# Reading a Designed Interface: Acyl-coenzyme A Thioesterase 13

The target is acyl-coenzyme A thioesterase 13 from Mesangiospermae, and the binder is a minibinder of 79 residues.

Target sequence: MENARESLQLAKEESDRVSQLTFPPHRPHLDSSFYEYYALRGIRVDRVEAGYVSCTFKVPSRLIDRNGNLASGAVANLVDEMGGALVHVEGLPMNVSVDMSISYLSTAKLDDELEIVSTLLGRKGGYSGTLVIVRNKLTGELIAEGRHSLFGKHASKM

Starting design, the first incumbent: SMSKVEQLVEQILEILAKALAIAKKHGLPDRFLFLIEVMEVYAEFIEESKKSDEEKVKELKRAKKISKMLAREVEEAAQ

Here is the predicted structure of the unmutated complex.
Amino acid sequence: MENARESLQLAKEESDRVSQLTFPPHRPHLDSSFYEYYALRGIRVDRVEAGYVSCTFKVPSRLIDRNGNLASGAVANLVDEMGGALVHVEGLPMNVSVDMSISYLSTAKLDDELEIVSTLLGRKGGYSGTLVIVRNKLTGELIAEGRHSLFGKHASKM
Amino acid sequence: SMSKVEQLVEQILEILAKALAIAKKHGLPDRFLFLIEVMEVYAEFIEESKKSDEEKVKELKRAKKISKMLAREVEEAAQ
Repeated sequence: MENARESLQLAKEESDRVSQLTFPPHRPHLDSSFYEYYALRGIRVDRVEAGYVSCTFKVPSRLIDRNGNLASGAVANLVDEMGGALVHVEGLPMNVSVDMSISYLSTAKLDDELEIVSTLLGRKGGYSGTLVIVRNKLTGELIAEGRHSLFGKHASKM
Repeated sequence: SMSKVEQLVEQILEILAKALAIAKKHGLPDRFLFLIEVMEVYAEFIEESKKSDEEKVKELKRAKKISKMLAREVEEAAQ
């Protein structure tokens, strides 16, 4: 009887607050980070030219929100990664995002195949402007348009 | 005998394969695997294009330089 309070505390000390929710420790030698799982797995590179990168991405269940739609945050991660890939093809590997503006124009559903195209709008010094267009690959419907500006230096000096 | 175009593509693919092995061994972010695939597809696009061999060689030399930069990024991240 003397330990009933401790048992109840120990058994009832769970919290449903978001601030108390954690992920298992990441094992860097064994696992990709959560961000990489989230953004890139399943992407297929279709075509690459100077100033142009095209990929296909089938919408996976991990990126579907509670309404059954591709999450807006997932679209933002794709815009970010596609802009980074484009400027890397342009020889600018040490870029960071400066600005990102996304228009969400329609929805995508589980198993939809998306065509994601990044094009170079312009470059001045270390600044690059990119456009990312997300379409339903089957229907051609425009899902989202992202403008993504990056800034960086060549890798030889940081 | 291999053409200069074929030689450059093979050199690029060797650079990328070494970078891929390092990225996998060290559990580096999936972004590196994605960028390695991007550069592989780029080299293949140049090889298959309708341009003259002289133009292809010029572009492949540039693509090789970019692939070496990617490989250095992978090596630095693995340290």

Structures and outcomes alike are computed, not measured: the effect of each swap is inferred from how a structure prediction model rates the interface.

## Phe34→Ala + Phe45→Met

Q: Both residues sit on the binder's helix 2. Phe34 is buried among the target's Leu40, Ile43, Val45, Cys55 and Ala85, while Phe45 rests against the target's Glu49. If it isn't too much trouble, could you let me know whether Phe34→Ala + Phe45→Met is likely to hurt the interaction with the target?

A: Yes, it likely hurts it, and by a large margin, so the incumbent stays. The model can no longer place this design with confidence, which leaves no new contacts to read. Ala34 gives up most of a large hydrophobic side chain in a greasy pocket, a plausible cause, but the two swaps came together and the blame can't be divided.

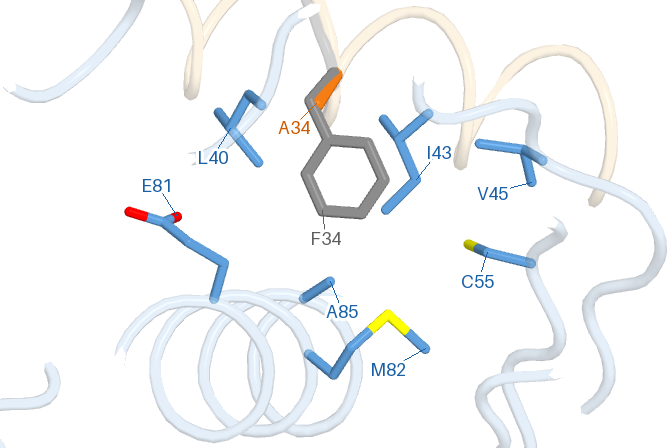
Phe34→Ala, with the old side chain in gray, the new one in orange and target residues including Leu40, Ile43, Val45, Cys55 and Ala85 in blue; the variant is laid onto the earlier design's pose. The close-ups each come from a single predicted structure, whose polar contacts are dashed; the text counts only contacts that most of the models share.

## Met39→Phe + Glu73→Gln

Q: Met39, on helix 2, only grazes the target's Val89. Glu73, on helix 3, hydrogen-bonds to the target's His88 and lies against its Pro93. Up, down, or flat: predicted binding after Met39→Phe + Glu73→Gln?

A: Flat, so the incumbent stays. In the model, Phe39 now covers the target's His88 and Val89. Gln73 swaps the bond to His88 for one to the backbone of Pro93, and the binder's Leu70 loses its contact with His88. Gains and losses may simply offset each other.

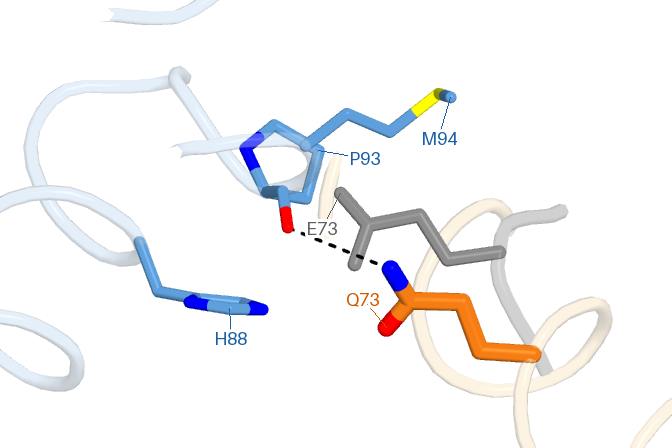
Glu73→Gln beside the target's His88, Pro93 and Met94.

## Phe34→Tyr + Leu35→Ile

Q: Here is the Phe34 pocket again, this time with its helix 2 neighbor Leu35, which nestles against the target's Ala85 and His88. How would binding to the target shift if the binder took on Phe34→Tyr + Leu35→Ile?

A: It would probably weaken, and severely; the incumbent is unchanged. Once more the model finds no pose it trusts. Tyr34 keeps the aromatic ring but brings a polar hydroxyl into a mostly hydrophobic pocket, which may be costly. Ile35 is as greasy as leucine but shaped differently, and its share of the loss is unknown.

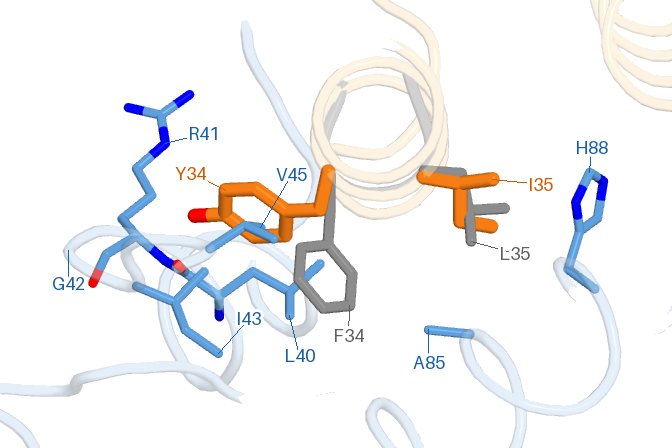
Phe34→Tyr and Leu35→Ile near the target's Leu40, Ile43, Val45, Ala85 and His88, with the variant laid onto the earlier design's pose.

## Met39→His + Ile66→Thr

Q: Met39 still does little more than brush Val89 of the target. Ile66, on helix 3, sits against the target's Gly91. Is Met39→His + Ile66→Thr tolerated without loss of affinity?

A: Yes, and predicted affinity even improves, so both swaps are carried forward in a new incumbent. His39 hydrogen-bonds to the target's His88 and also covers Val89, while Thr66 keeps its place on Gly91. Elsewhere, the binder's Phe32 gains Met94, Val38 gains Val89 and Met69 gains His88. A polar, aromatic side chain suits a spot beside a histidine, which may explain part of the gain, though the pair was never separated.

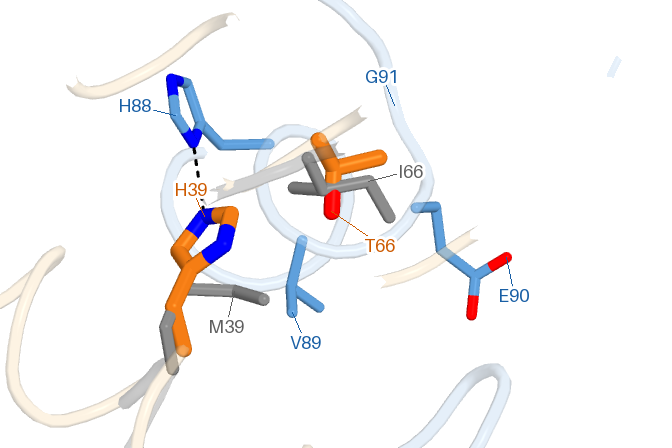
Met39→His and Ile66→Thr near the target's His88, Val89, Glu90 and Gly91.

## Lys65→Arg

Q: Lys65 is on helix 3 and has no steady contact with the target. If the Lys65→Arg variant were made, would it lose grip on the target?

A: No, its predicted grip stays about the same, and the incumbent keeps its lysine. Arg65 finds no steady contact either. One positively charged side chain has replaced another where neither does visible work, so a flat result is unsurprising.

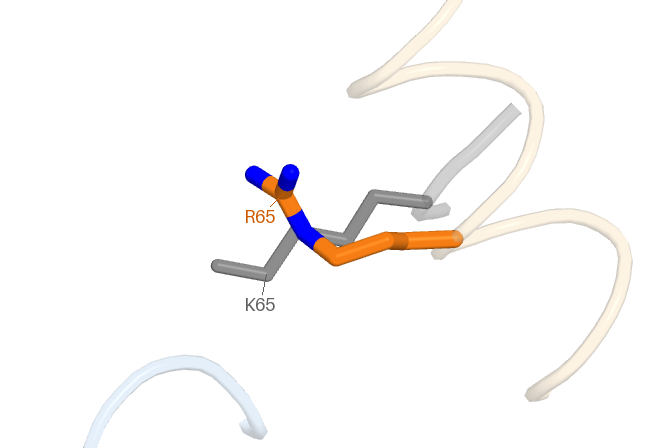
Lys65→Arg, with no target residue close enough to be drawn.

## His26→Tyr + Ser67→Val

Q: Neither His26, on helix 1, nor Ser67, on helix 3, has a steady contact with the target. If it isn't too much trouble, could you let me know whether His26→Tyr + Ser67→Val is likely to hurt the interaction?

A: Yes, it likely hurts it, plainly though not drastically, and the incumbent stays. The new residues don't touch the target, so their own contacts explain nothing. What changes is the neighborhood: the binder's Pro29 picks up the target's Ser32 and Tyr37, and Asp30 forms a backbone-to-backbone hydrogen bond with Glu36. Meanwhile Phe32 loses Met94, Val38 loses Val89 and Thr66 loses Gly91. The cause remains open.

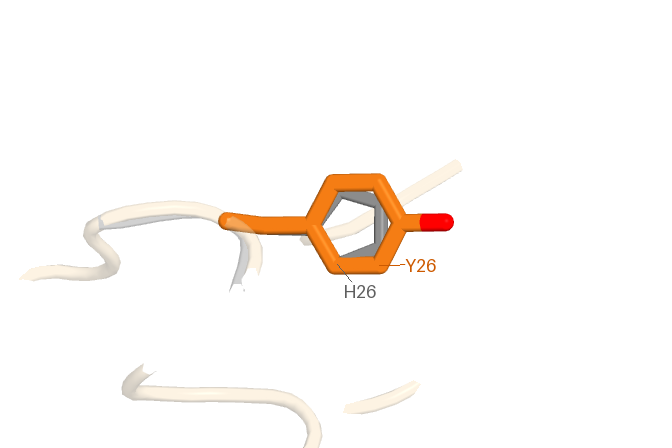
His26→Tyr, with the old binder laid onto the new pose and no target residue close enough to be drawn.

## Leu28→Tyr + Glu73→Arg

Q: Leu28 lies in a loop, free of steady target contacts. In the incumbent, Glu73 is busier than before: it hydrogen-bonds to the target's His88 and to the backbone of Met94, and it lies against Pro93 and Met94. Up, down, or flat: predicted binding after Leu28→Tyr + Glu73→Arg?

A: Down, by a lot, and the incumbent holds. Arg73 merely skims His88 and Pro93, with both hydrogen bonds gone, and Tyr28 just reaches the target's Ser32. Contacts by the binder's Phe32, Val38 and His39 also disappear. Reversing the charge at 73 is a likely culprit, but Tyr28 can't be cleared.

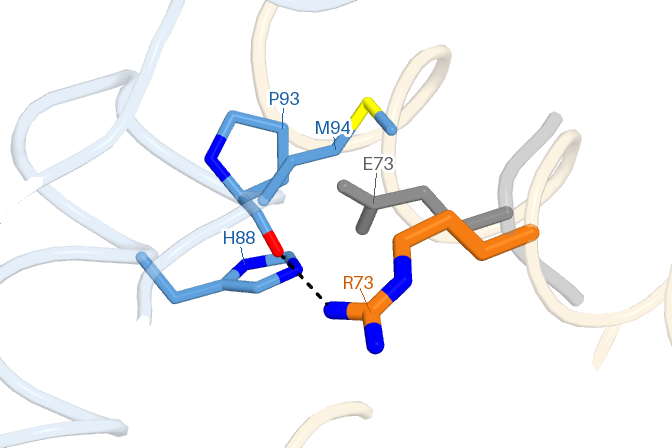
Glu73→Arg near the target's His88, Pro93 and Met94.

## Glu37→Asp

Q: Glu37, on helix 2, lies against the target's Val45 and hydrogen-bonds to that residue's backbone through its side chain. How would binding to the target shift if the binder took on Glu37→Asp alone?

A: It would likely weaken, and strongly, so glutamate stays in the incumbent. No trustworthy pose emerges. Aspartate has the same charge but is one carbon shorter, so it probably can't serve the same bond; length appears to matter here as well as charge.

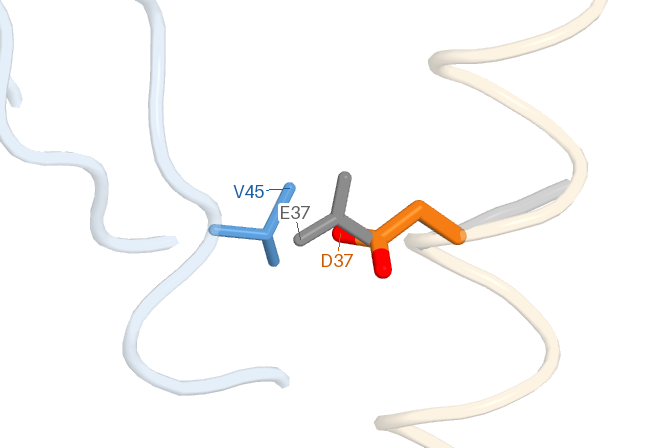
Glu37→Asp beside the target's Val45, with the variant laid onto the earlier design's pose.

## Glu37→Asp + Leu70→Trp

Q: The same shortening at 37 now comes with a larger side chain at Leu70, a helix 3 residue that rests on the target's His88. Is Glu37→Asp + Leu70→Trp tolerated without loss of affinity?

A: No, much of the predicted affinity is lost, and the incumbent is untouched. This time a pose is visible, though shifted. Asp37 still leans on Val45 but lacks the hydrogen bond, in keeping with its shorter reach. Trp70 stays on His88, while the binder's His39 loses Val89 and Met69 loses Pro93. Since Glu37→Asp fares just as poorly alone, the effect of Trp70 is hidden.

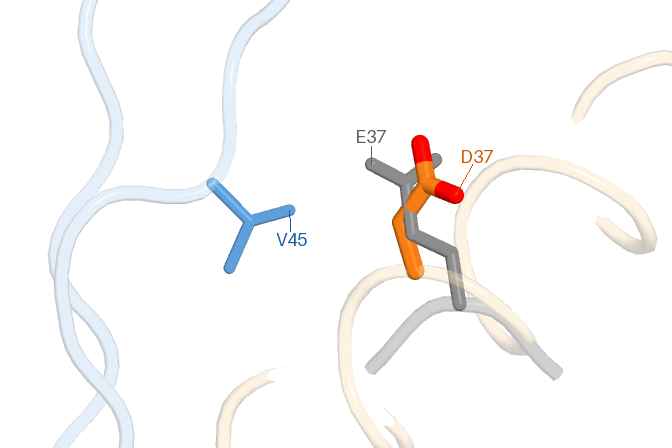
Glu37→Asp beside the target's Val45.

## Phe32→Leu

Q: Phe32, near the start of helix 2, lies against the target's Met94. If the Phe32→Leu variant were made, would it lose grip on the target?

A: Yes, its grip would be expected to loosen, a plain loss, and the incumbent keeps Phe32. Leu32 has no steady contact with the target. The binder's Thr66 and Met69 also let go of Gly91, and Met69 leaves His88. Leucine is hydrophobic too, but smaller and without a ring, so it may not fill the space beside Met94.

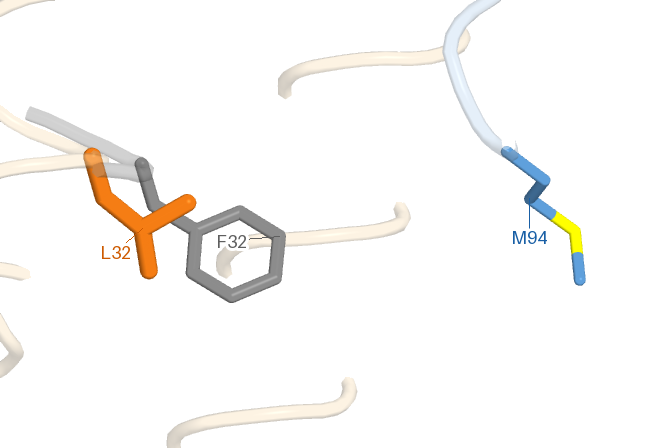
Phe32→Leu beside the target's Met94.

## Leu35→Thr

Q: Leu35 returns on its own, still set against the target's Ala85 and His88. If it isn't too much trouble, could you let me know whether Leu35→Thr is likely to hurt the interaction?

A: Yes, it likely hurts it badly, and the incumbent stands. The modelled pose loses all confidence. Threonine is smaller and more polar than leucine, so it probably gives up hydrophobic contact that this spot depends on.

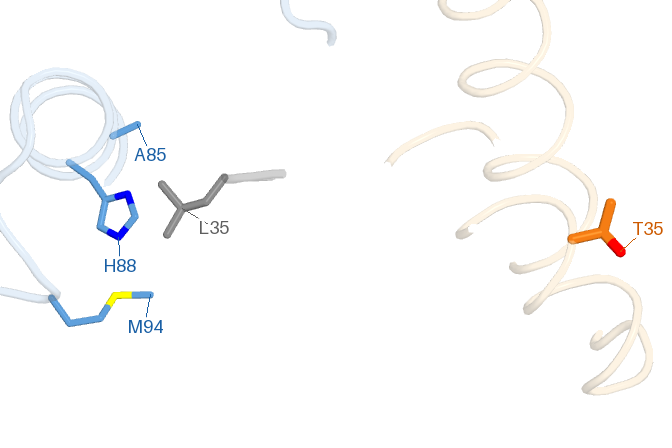
Leu35→Thr near the target's Ala85, His88 and Met94, with the variant laid onto the earlier design's pose.

## Leu70→Phe + Glu73→Arg

Q: Two helix 3 positions change together: Leu70, which sits on the target's His88, and Glu73, with its hydrogen bonds to His88 and the Met94 backbone. Up, down, or flat: predicted binding after Leu70→Phe + Glu73→Arg?

A: Down, again by a wide margin, with no change to the incumbent. Phe70 keeps His88, and Arg73 now bonds to the backbone of Pro93. Even so, Phe32 loses Met94, His39 loses Val89 and Met69 loses His88. The new bond evidently doesn't compensate. Arginine's opposite charge is again a reasonable suspect, though Phe70 may contribute.

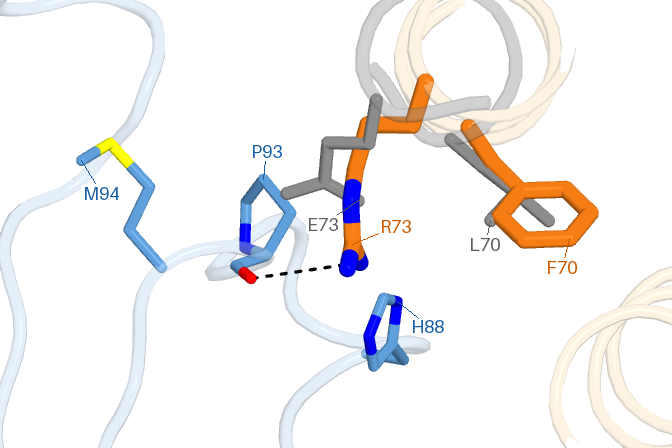
Leu70→Phe and Glu73→Arg near the target's His88, Pro93 and Met94.

## Leu28→Pro + Leu70→Gln

Q: Leu28, in the loop, makes no steady target contact, while Leu70 covers His88. How would binding to the target shift if the binder took on Leu28→Pro + Leu70→Gln?

A: It would probably weaken greatly, and the incumbent remains. With no confident pose, there are no contacts to compare. Proline stiffens the backbone and glutamine puts a polar group where a greasy one sat; either could be harmful, and nothing here tells them apart.

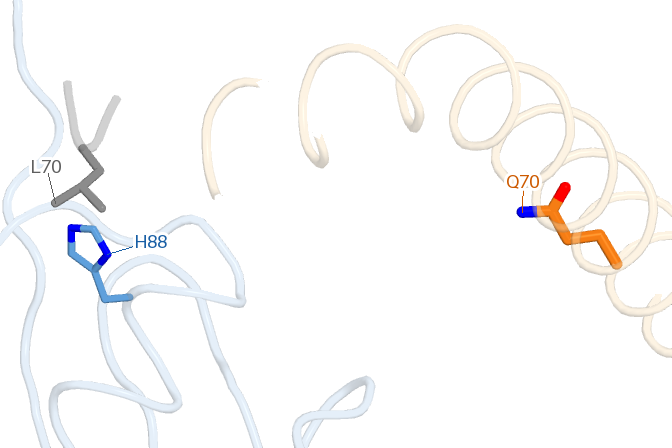
Leu70→Gln beside the target's His88, with the variant laid onto the earlier design's pose.

## Asp30→Tyr + Leu35→Lys

Q: Asp30, on helix 2, forms a salt bridge with the target's Arg41 and touches Glu36 and Leu40. Leu35 keeps its place on Ala85 and His88. Is Asp30→Tyr + Leu35→Lys tolerated without loss of affinity?

A: No, predicted affinity falls heavily, and the incumbent keeps both residues. The model offers no reliable pose. Tyr30 has no negative charge to pair with Arg41, and Lys35 brings a charge to a spot where leucine made hydrophobic contact. Leu35→Thr was already very harmful alone, so the weight of Asp30→Tyr can't be judged.

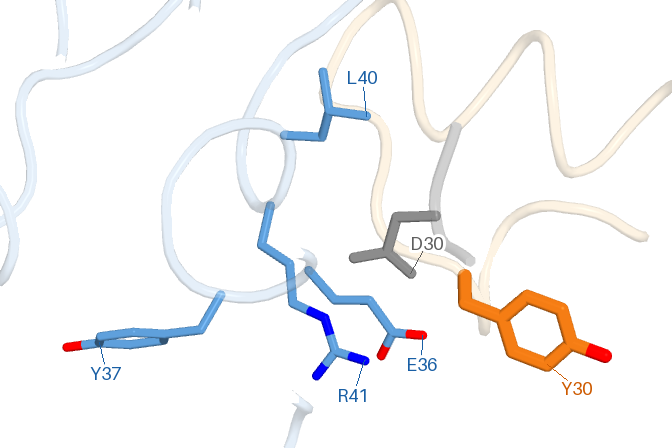
Asp30→Tyr near the target's Glu36, Tyr37, Leu40 and Arg41, with the variant laid onto the earlier design's pose.

## Tyr42→Val

Q: Tyr42, on helix 2, spans the target's Val48, Glu49 and Val89. If the Tyr42→Val variant were made, would it lose grip on the target?

A: Yes, its grip would be expected to loosen a great deal, so tyrosine stays in the incumbent. Val42 still meets Val48 and Val89 but not Glu49, the pose shifts, and Thr66 loses Gly91. Valine is much smaller and has no ring, so it probably covers too little of this surface.

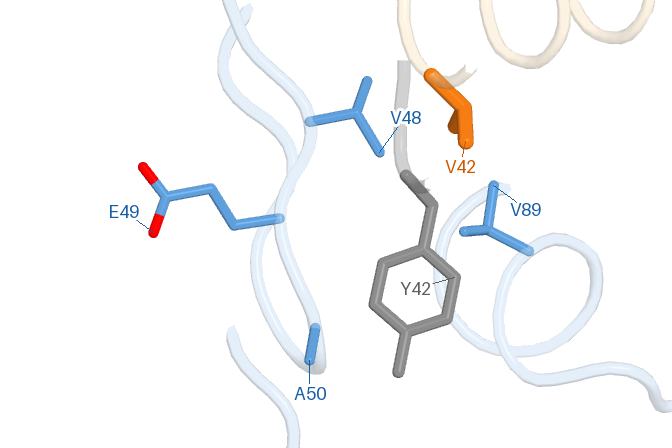
Tyr42→Val near the target's Val48, Glu49, Ala50 and Val89.

## Phe45→Asp

Q: Phe45, further along helix 2, has one contact, the target's Glu49. If it isn't too much trouble, could you let me know whether Phe45→Asp is likely to hurt the interaction?

A: No, it should actually help, and the swap is carried forward in a new incumbent. Asp45 lies against the target's Arg47 and hydrogen-bonds to the backbone of Val48. Met69 also gains Ala155 and Glu73 settles against His88, although Val38 loses Val89 and Thr66 loses Gly91. A negative side chain next to a positive arginine is a likely source of the gain.

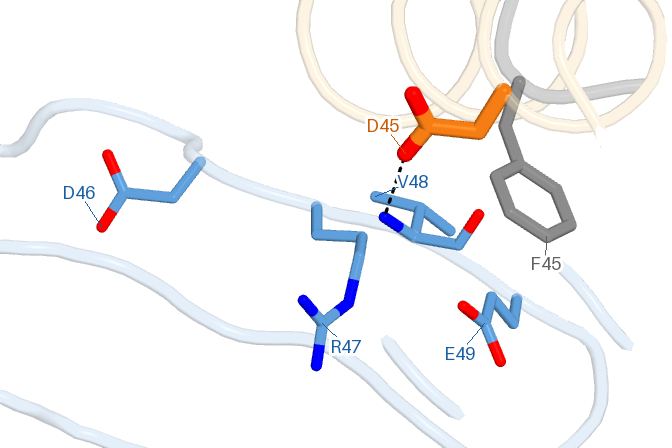
Phe45→Asp near the target's Asp46, Arg47, Val48 and Glu49.

## The final design

The last incumbent is the best design overall. It carries Met39→His, Ile66→Thr and Phe45→Asp, and is predicted to bind far better than the starting design.

Final sequence: SMSKVEQLVEQILEILAKALAIAKKHGLPDRFLFLIEVHEVYAEDIEESKKSDEEKVKELKRAKKTSKMLAREVEEAAQ

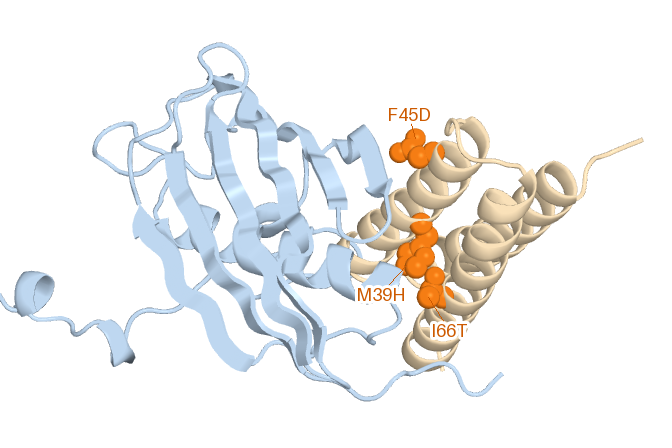
The whole final complex, with the target in pale blue, the binder in pale orange and the side chains that differ from the start as orange spheres.

## What this target wants from a binder

The predictions favor a helix 2 that carries most of the interface. At 34, they favor phenylalanine for the pocket formed by the target's Leu40, Ile43, Val45, Cys55 and Ala85; alanine and tyrosine both appeared in failing designs, though never alone. At 35, keep leucine: threonine fails by itself, and isoleucine and lysine fail in company. Positions 32 and 42 call for large aromatic side chains, since leucine and valine, respectively, are too little.

Charge needs careful placement. Position 37 favors glutamate, long enough to reach the backbone of the target's Val45, and aspartate is a poor substitute. Position 45 favors aspartate, near the target's Arg47. Asp30 and Arg31 form salt bridges with the target's Arg41 and Glu81 and look worth keeping, though neither was tested alone.

Near the target's His88, histidine at 39 looks promising, but its gain arrived together with Thr66. On helix 3, glutamate suits position 73. Glutamine there came with no net change alongside Phe39, whereas arginine was in a much weaker design both times. Leucine at 70 is the safe choice, although its replacements were never tested alone.

Above all, avoid shrinking the large hydrophobic side chains of helix 2, putting polar groups in their pockets, or reversing the charge at 73. And don't assume that a position without contacts is free to change: Lys65→Arg was harmless, but His26→Tyr + Ser67→Val was not.